Variants of an antibody Fv against the sulfur carrier protein TusA

The surface that this antibody Fv covered on TusA, a sulfur carrier protein from Actinobacillus pleuropneumoniae serotype 5b, ran from a helix across neighbouring strands to the loops beside them. It mixed hydrophobic side chains with charged groups and exposed backbone.

The target sequence: MTDIKIDQTLDTLGLRCPEPVMLTRKTIRNMAEGEVLLIVADDPATTRDISSFCEFMDHQLLNSETENTPYRYWVKKGL

The starting Fv: VH: QVQLQESGPGLVKPSQTLSLTCSFSGFSASDPKLQLGWIRQPSGKGLEWLAYIFNDDFKLYNPSLKSRLTISKDTSKNQVSLKITSVTAADTAVYFCARRDFLPTWYWGQGTLVTVSS VL: DIQMTQSTSSLSASVGDRVTITCRASQRISSLLAWYQQKPGKAVKLLIYYADKLQSGVPSRFSGSGSGTDYTLTISSLQQEDFATYFCQQAYLIPGTFGQGTKLEIK

The predicted pose of the binder on its target:
Amino acid sequence: MTDIKIDQTLDTLGLRCPEPVMLTRKTIRNMAEGEVLLIVADDPATTRDISSFCEFMDHQLLNSETENTPYRYWVKKGL
Amino acid sequence: QVQLQESGPGLVKPSQTLSLTCSFSGFSASDPKLQLGWIRQPSGKGLEWLAYIFNDDFKLYNPSLKSRLTISKDTSKNQVSLKITSVTAADTAVYFCARRDFLPTWYWGQGTLVTVSS
Amino acid sequence: DIQMTQSTSSLSASVGDRVTITCRASQRISSLLAWYQQKPGKAVKLLIYYADKLQSGVPSRFSGSGSGTDYTLTISSLQQEDFATYFCQQAYLIPGTFGQGTKLEIK
Repeated sequence: MTDIKIDQTLDTLGLRCPEPVMLTRKTIRNMAEGEVLLIVADDPATTRDISSFCEFMDHQLLNSETENTPYRYWVKKGL
Repeated sequence: QVQLQESGPGLVKPSQTLSLTCSFSGFSASDPKLQLGWIRQPSGKGLEWLAYIFNDDFKLYNPSLKSRLTISKDTSKNQVSLKITSVTAADTAVYFCARRDFLPTWYWGQGTLVTVSS
Repeated sequence: DIQMTQSTSSLSASVGDRVTITCRASQRISSLLAWYQQKPGKAVKLLIYYADKLQSGVPSRFSGSGSGTDYTLTISSLQQEDFATYFCQQAYLIPGTFGQGTKLEIK
């Protein structure tokens, strides 16, 4: 169990590249700076793509759980 | 064939704890994609989600009700349960158990009516 | 939470009519929308998922359309058994919130 505050939870189960990252970008665009998005996924591509998205967009990947499905990513919106 | 059956007390008095159980079959309780949840519908009103549980016990609750809700599952019995504490007349509703497949779709039980009344 | 609005709470129609029920989301939901049918004393039935995909076993007179924030369910030729309450659900964010429902009544 995590103690990270979650402001929104995005459901990408069943979706495949590029849909999870595209939805992540759309969702974060509507969030305020410092808010945390939990992303739930089962596409293996997300283990790289979410991290790369966070680096490119200057968001902070606070935590991830990727050993087994469902994968979870806690992303804090940057500036 | 996927089946879900809710079981509940029918009648609960105000301030007590409402306990609901859903028995399910036709899918594996250990499926890593398994998601189970509870939804309610007050008479003549819209549907309201309550709680959501994953196969690994990760839980999400409706924030407006979170302090009163507890979801749990028992994989050995193929059951998911919901408790609602400190009930009032506003908690009178039909309660549905639901299961999500790998698509963003849900299979619903038939629902069980719970009435909160003195 | 994403608010789902069905502006029409009740709609009267006759057998054979073409009926359209609408649903609006408070933000874009990327076509992650489902339609359900509810009759008294019966289990809630999934009709449409991903905005326009027909669930197995659902008659082809049902169809869905829409994108962005605006979605519709269409019944092309209303049958006696189609008188029920219809509601939408967004499947984009958790919790998957619901519209208030549109009751379809016989005229």

All structures and outcomes here came from computational prediction, and binding was never measured. Numbering is sequential along each chain and follows no antibody scheme. Fv residues are marked heavy or light, and unmarked residues belong to TusA. Each trial was made on, and compared with, the best design so far, called the template.

In the starting model, heavy R100 in CDR-H3 formed a salt bridge with D11 and lay against L13. In CDR-H2, heavy F54 covered V40 and P70, heavy D56 paired with R72, and heavy F58 rested on L38, R72 and W74. CDR-L3 followed a target strand, with main-chain hydrogen bonds from light Y92 to D11 and from light I94 to T9.

Trial 1, heavy F54M + F58Y + R100W, was predicted to impair binding severely. The Fv could no longer be placed reliably on the target. Tryptophan could not replace the arginine's charge at D11, a plausible cause, although both aromatic contacts of CDR-H2 changed too.

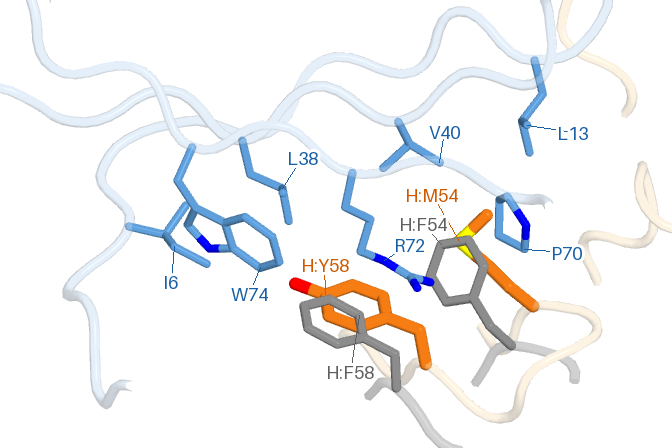
Heavy F54M and F58Y near L38, V40, P70, R72 and W74, with old side chains in gray, new ones in orange and target residues in blue. These views use one predicted model apiece and draw its polar contacts as dashes; some don't hold up in repeat predictions, and the text doesn't count them.

In trial 2, heavy F54Y left predicted binding essentially unchanged. The tyrosine kept V40 and P70 and also reached R72, so the site apparently had room for a hydroxyl in this template. The edit was not kept.

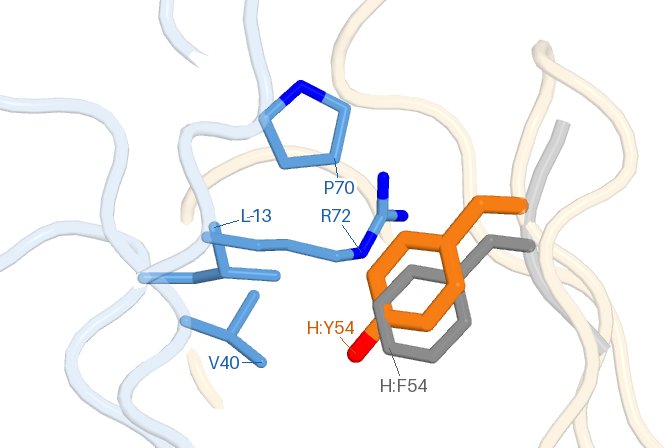
Heavy F54Y among L13, V40, P70 and R72.

Trial 3 combined heavy F54D + light Y50N, and predicted binding was greatly reduced. No dependable complex emerged. The original rings had covered V40 and P70 on the heavy side and L15 on the light side, and small polar replacements were probably poor partners for such hydrophobic surfaces.

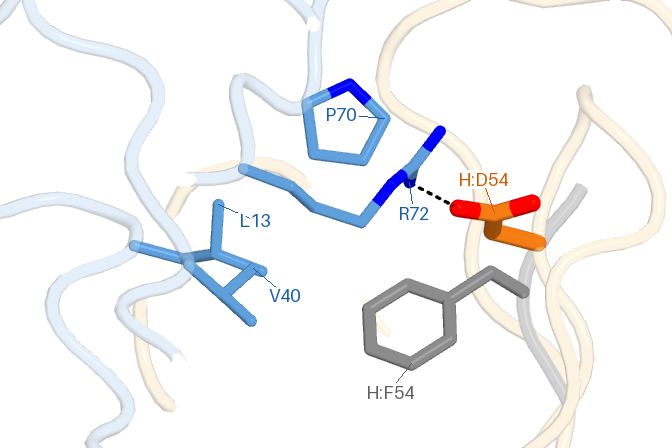
Heavy F54D with L13, V40, P70 and R72.

Heavy D56Y + R100I, in trial 4, was predicted to be highly damaging. These edits removed the charges that had paired with R72 and D11, and the binding mode became uncertain. The cost could not be divided between the two salt bridges.

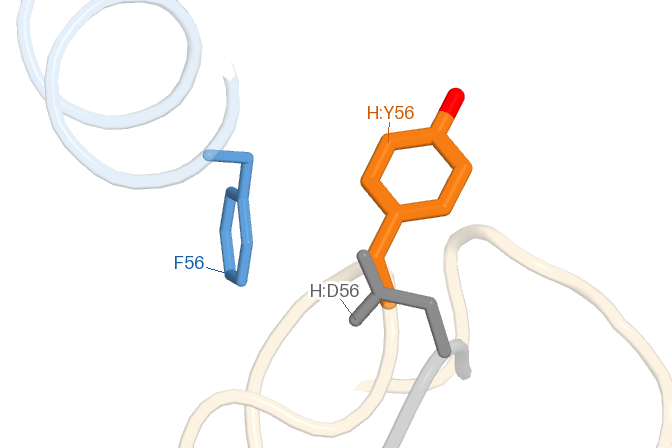
Heavy D56Y near target F56, with the old binder laid onto the new pose.

Trial 5 introduced heavy P32S, which was predicted to be tolerated, with no clear gain. Where the CDR-H1 proline had only grazed T69 and P70, serine hydrogen-bonded to T69. Heavy K33 gained a salt bridge with D42, but heavy F54 left P70 and light Y92 lost its backbone bond to D11, so the changes may have cancelled. The template stayed as it was.

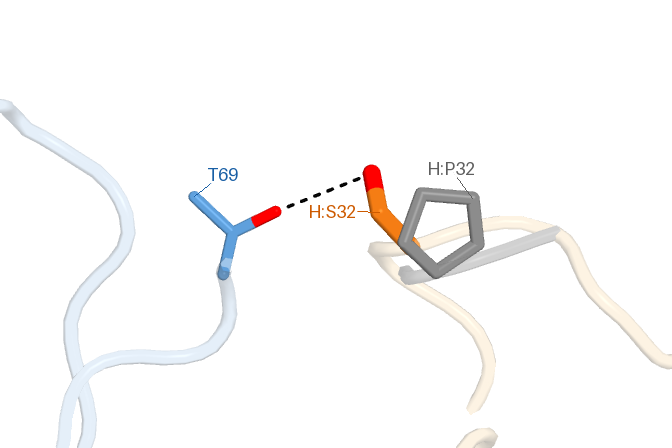
Heavy P32S beside T69.

With heavy L60S + R100Y in trial 6, predicted binding was sharply reduced, and the Fv had no well-defined position. Heavy L60 had scarcely reached T9, so losing the arginine's contacts with D11 and L13 seemed the likelier explanation.

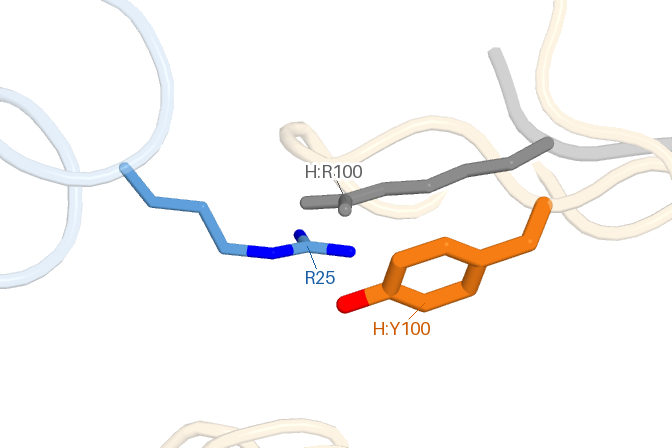
Heavy R100Y near target R25, with the old binder superposed on the new pose.

Trial 7, heavy L60H + light Y92W, was predicted to impair binding. The histidine settled against T9. Tryptophan kept the tyrosine's hydrogen bond to T27, but lay on K26 and T27 instead of L10 and L23 and lacked the backbone bond to D11. The larger ring may have fitted poorly between strand and helix. Heavy F54 also lost V40 and P70.

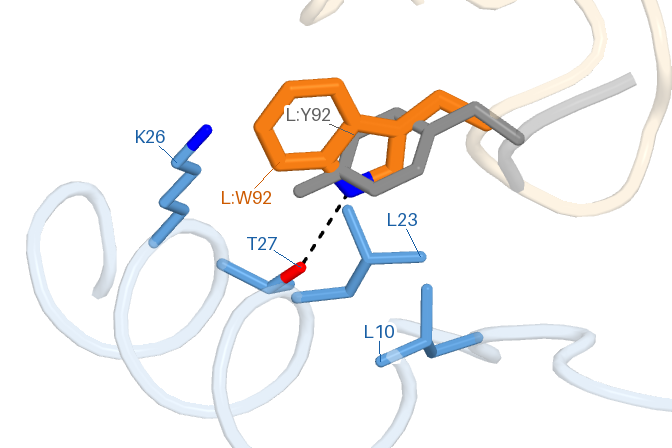
Light Y92W with L10, L23, K26 and T27.

Trial 8 made heavy F58Y + light L32R + light A91Q, and predicted binding was improved. Heavy Y58 held L38 and R72 but gave up W74. In CDR-L1, light R32 lay against L15 and L23, presumably using its long aliphatic stem, where leucine had only brushed L23. Light Q91 remained marginal to D11, and heavy N55 gained a hydrogen bond to the T69 backbone. No edit could be credited alone, and all three entered the template.

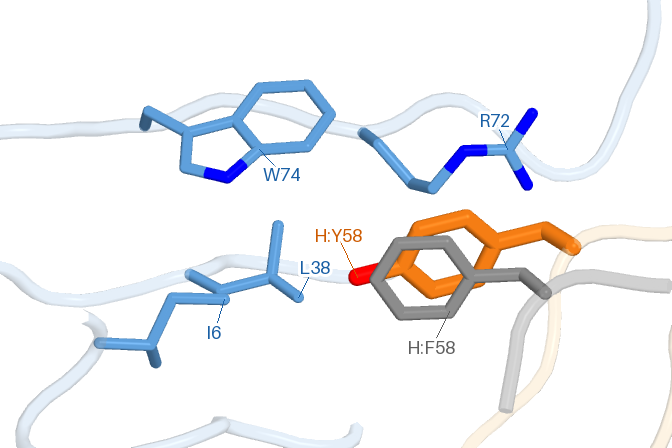
Heavy F58Y among I6, L38, R72 and W74.

In trial 9, heavy F54Y + light Q91S was predicted to be damaging. This time the tyrosine held V40 without P70, and heavy N55 lost its bond to T69. Light S91, like the glutamine, hardly met D11. The contacts suggested a looser hold on the loop carrying T69 and P70.

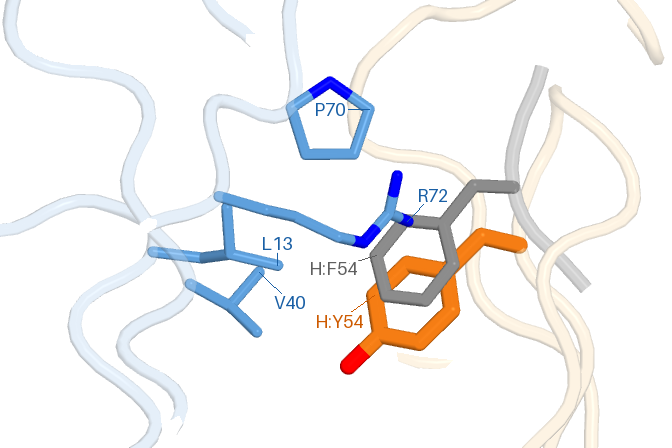
Heavy F54Y beside L13, V40, P70 and R72.

Trial 10 paired heavy P32S + F54Y, and predicted binding was reduced. Serine hydrogen-bonded to T69, while tyrosine kept V40 and traded P70 for L13. The bonds from heavy N55 to T69 and light Y92 to D11 disappeared, which a new salt bridge between light R32 and E19 apparently did not offset.

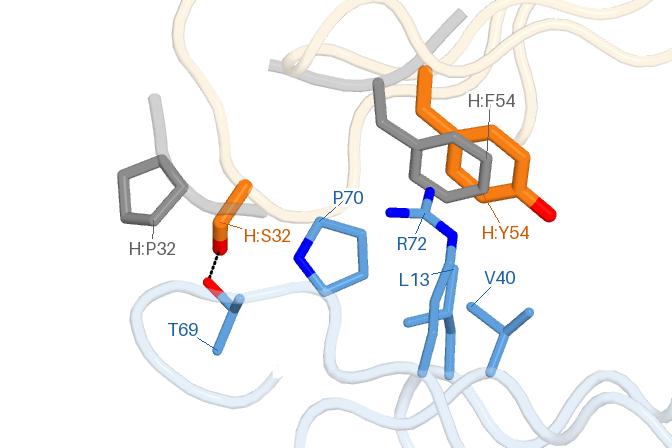
Heavy F54Y and P32S with L13, V40, T69, P70 and R72.

Heavy P32S alone, in trial 11, was predicted to improve binding and joined the template. The serine lay against N68 and bonded to T69 through its own backbone, perhaps helped by release from the proline ring. Heavy F102 reached D42, and light R32 gained a hydrogen bond to the D11 backbone. An edit that was neutral in trial 5 thus helped in a different background. The comparison with trial 10 also identified heavy F54Y as the liability in that pair.

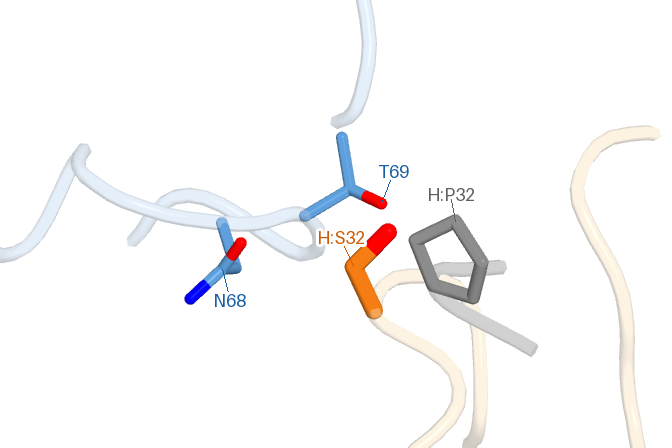
Heavy P32S next to N68 and T69.

Trial 12, heavy L34I + light D52S, was predicted to impair binding. Heavy L34 had only skimmed P70, and neither new residue made a lasting target contact. Light R32 nevertheless lost its salt bridge with D11 and its bonds to the D11 and L13 backbone. The effect was probably indirect, possibly through altered support for the loops.

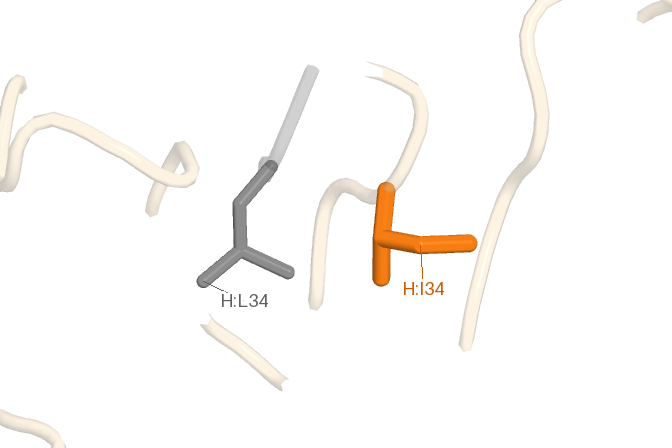
Heavy L34I, with no target residue close enough to be drawn.

In trial 13, heavy W106R + light D52S was predicted to be highly advantageous, and both edits were carried forward. Neither position had a steady contact with TusA before or after. Elsewhere, heavy F54 gained L13, heavy D56 gained N68 and heavy Y58 gained P70, while heavy F102 left D42 and light R32 lost its D11 salt bridge and L13 hydrogen bond. These exchanges did not explain so large a gain. Trial 12 made it tempting to credit heavy W106R, but heavy L34I could have masked a benefit of light D52S there.

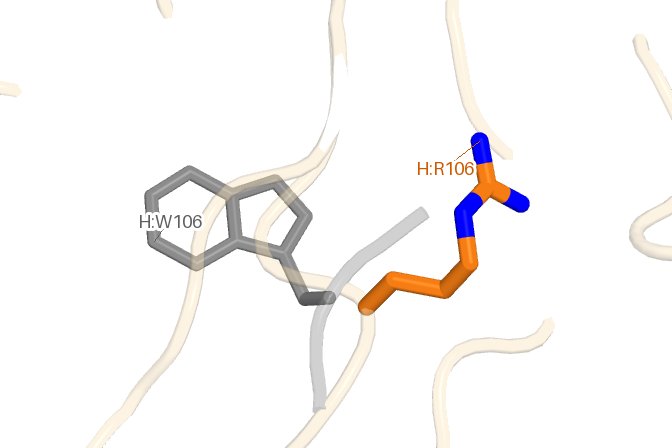
Heavy W106R, with the old binder laid onto the new pose and no target residue near enough to be drawn.

Trial 14 tested light R32L + Y92L, and predicted binding was greatly reduced. The model gave no trustworthy arrangement of the complex. Leucines could not supply the arginine's hydrogen bond to the D11 backbone or the tyrosine's to T27, suggesting that hydrophobic character alone was insufficient on this side.

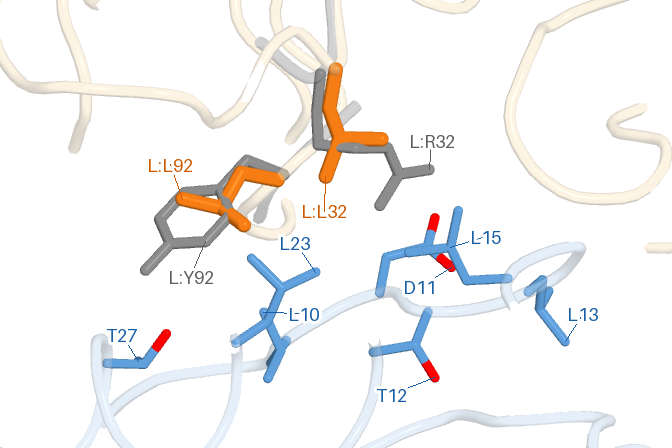
Light Y92L and R32L with L10, D11, L15, L23 and T27.

Heavy L103F + light S30F + light Q91K, in trial 15, was predicted to be damaging. Light F30 made fuller contact with L23 and K26 than serine had, and light K91 remained peripheral to D11 despite its complementary charge. Heavy F103 lost the leucine's fit against G14 and L15, while heavy R100 and light R32 lost their bonds to the target backbone. Extra packing on the helix apparently did not repay those losses.

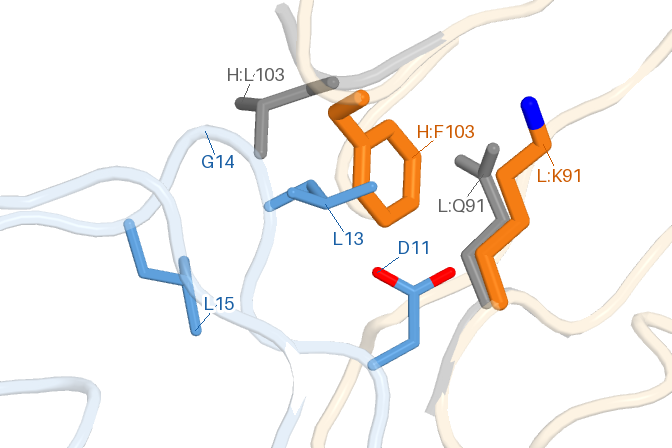
Heavy L103F and light Q91K near D11, L13, G14 and L15.

Trial 16, heavy Q35R + F54Y + F102G, was predicted to impair binding severely. Heavy R35 formed a salt bridge with D11 and heavy Y54 hydrogen-bonded to it, but glycine gave up the ring that had covered G14 and R16. The Fv shifted, heavy D56 and Y58 left N68 and P70, and heavy R100 lost its bond to the L13 backbone. Additional partners for D11 did not appear to compensate.

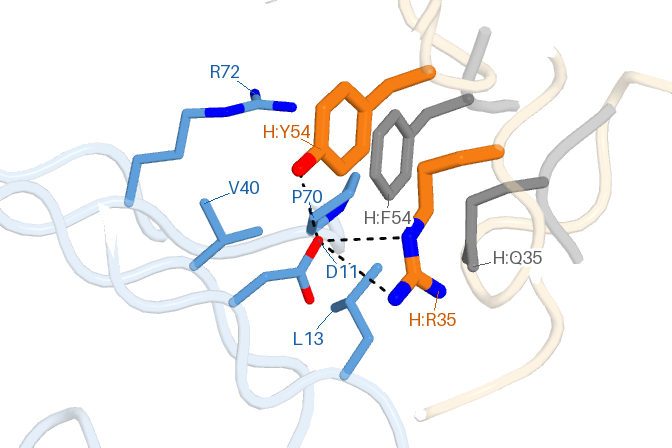
Heavy F54Y and Q35R with D11, L13, V40, P70 and R72.

In trial 17, heavy R100W alone greatly reduced predicted binding, leaving no reliable docking position. The arginine had paired with D11, hydrogen-bonded to the L13 backbone and lain against that leucine. Tryptophan offered bulk without the charge or flexible reach. This isolated result supported the suspicion raised by trials 1, 4 and 6.

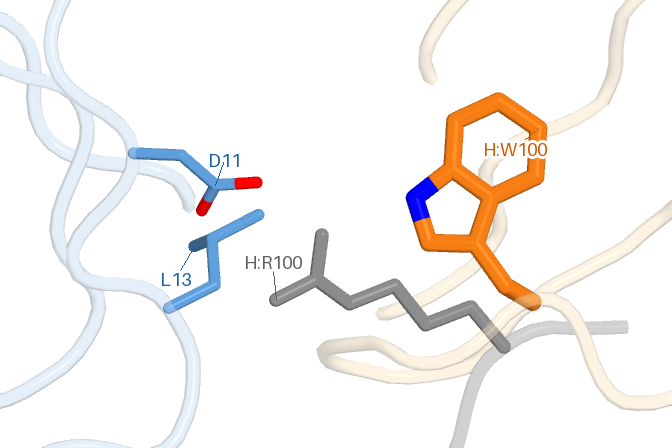
Heavy R100W beside D11 and L13.

Trial 18 restored two starting residues, heavy Y58F + light R32L, and was predicted to be very damaging. Heavy F58 kept R72 but lost P70, and light L32 kept L15 but could not bond to the D11 backbone. Heavy R100 also lost its hold on L13. Together with trial 14, this suggested that light R32 mattered, although it was never changed alone.

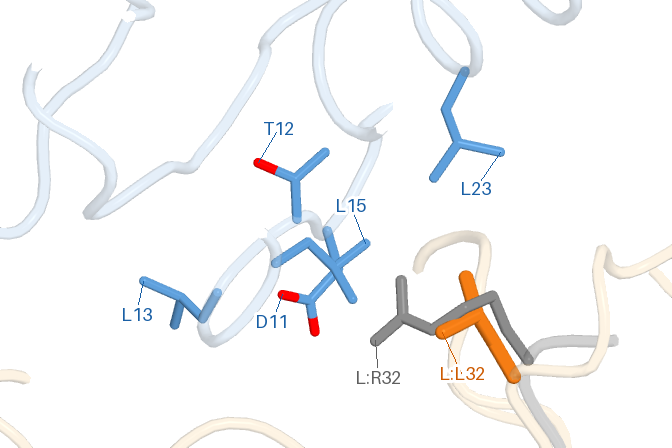
Light R32L with D11, T12, L13, L15 and L23.

The best design overall was that of trial 13, with predicted binding greatly improved over the start. It carried heavy P32S + F58Y + W106R and light L32R + D52S + A91Q.

Its sequence: VH: QVQLQESGPGLVKPSQTLSLTCSFSGFSASDSKLQLGWIRQPSGKGLEWLAYIFNDDYKLYNPSLKSRLTISKDTSKNQVSLKITSVTAADTAVYFCARRDFLPTRYWGQGTLVTVSS VL: DIQMTQSTSSLSASVGDRVTITCRASQRISSRLAWYQQKPGKAVKLLIYYASKLQSGVPSRFSGSGSGTDYTLTISSLQQEDFATYFCQQQYLIPGTFGQGTKLEIK

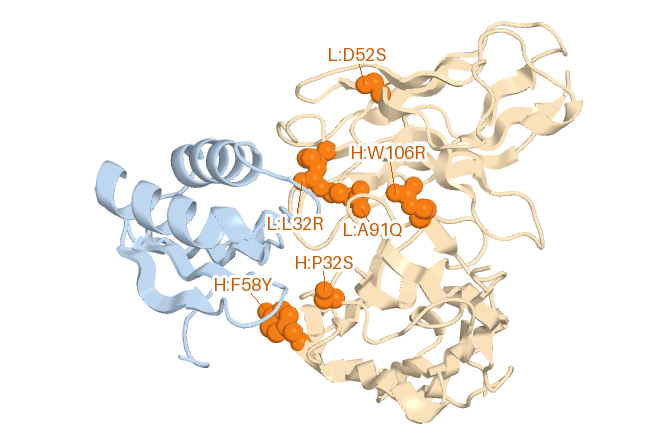
The whole final complex, with TusA in pale blue, the Fv in pale orange and the side chains that differ from the start as orange spheres.

Taken together, the predictions favored a binder centred on the target stretch from T9 to R16. The clearest preference was for arginine at heavy 100, meeting both the D11 charge and the L13 backbone. Beside it, the best model had hydrophobic heavy F102 and L103 over G14, L15 and R16, and an arginine at light 32 joining the D11 backbone to packing against L15. Light Y92, L93 and I94 followed the strand, with the tyrosine also reaching L23 and T27, while light Y50 hydrogen-bonded to E19. Support for these neighbours came from combined edits or modelled contacts alone.

Toward the other side of the site, the predictions favored phenylalanine at heavy 54 against L13 and P70, tyrosine at heavy 58 against P70 and R72, and, depending on background, serine at heavy 32 beside T69. Heavy R106 and light S52 were favored as a pair, without steady target contact. The predictions argued against replacing either interface arginine and, in the later templates, against tyrosine at heavy 54. They also disfavored combinations that swapped interface rings for small residues, or that added bulk while sacrificing hydrogen bonds to the target backbone.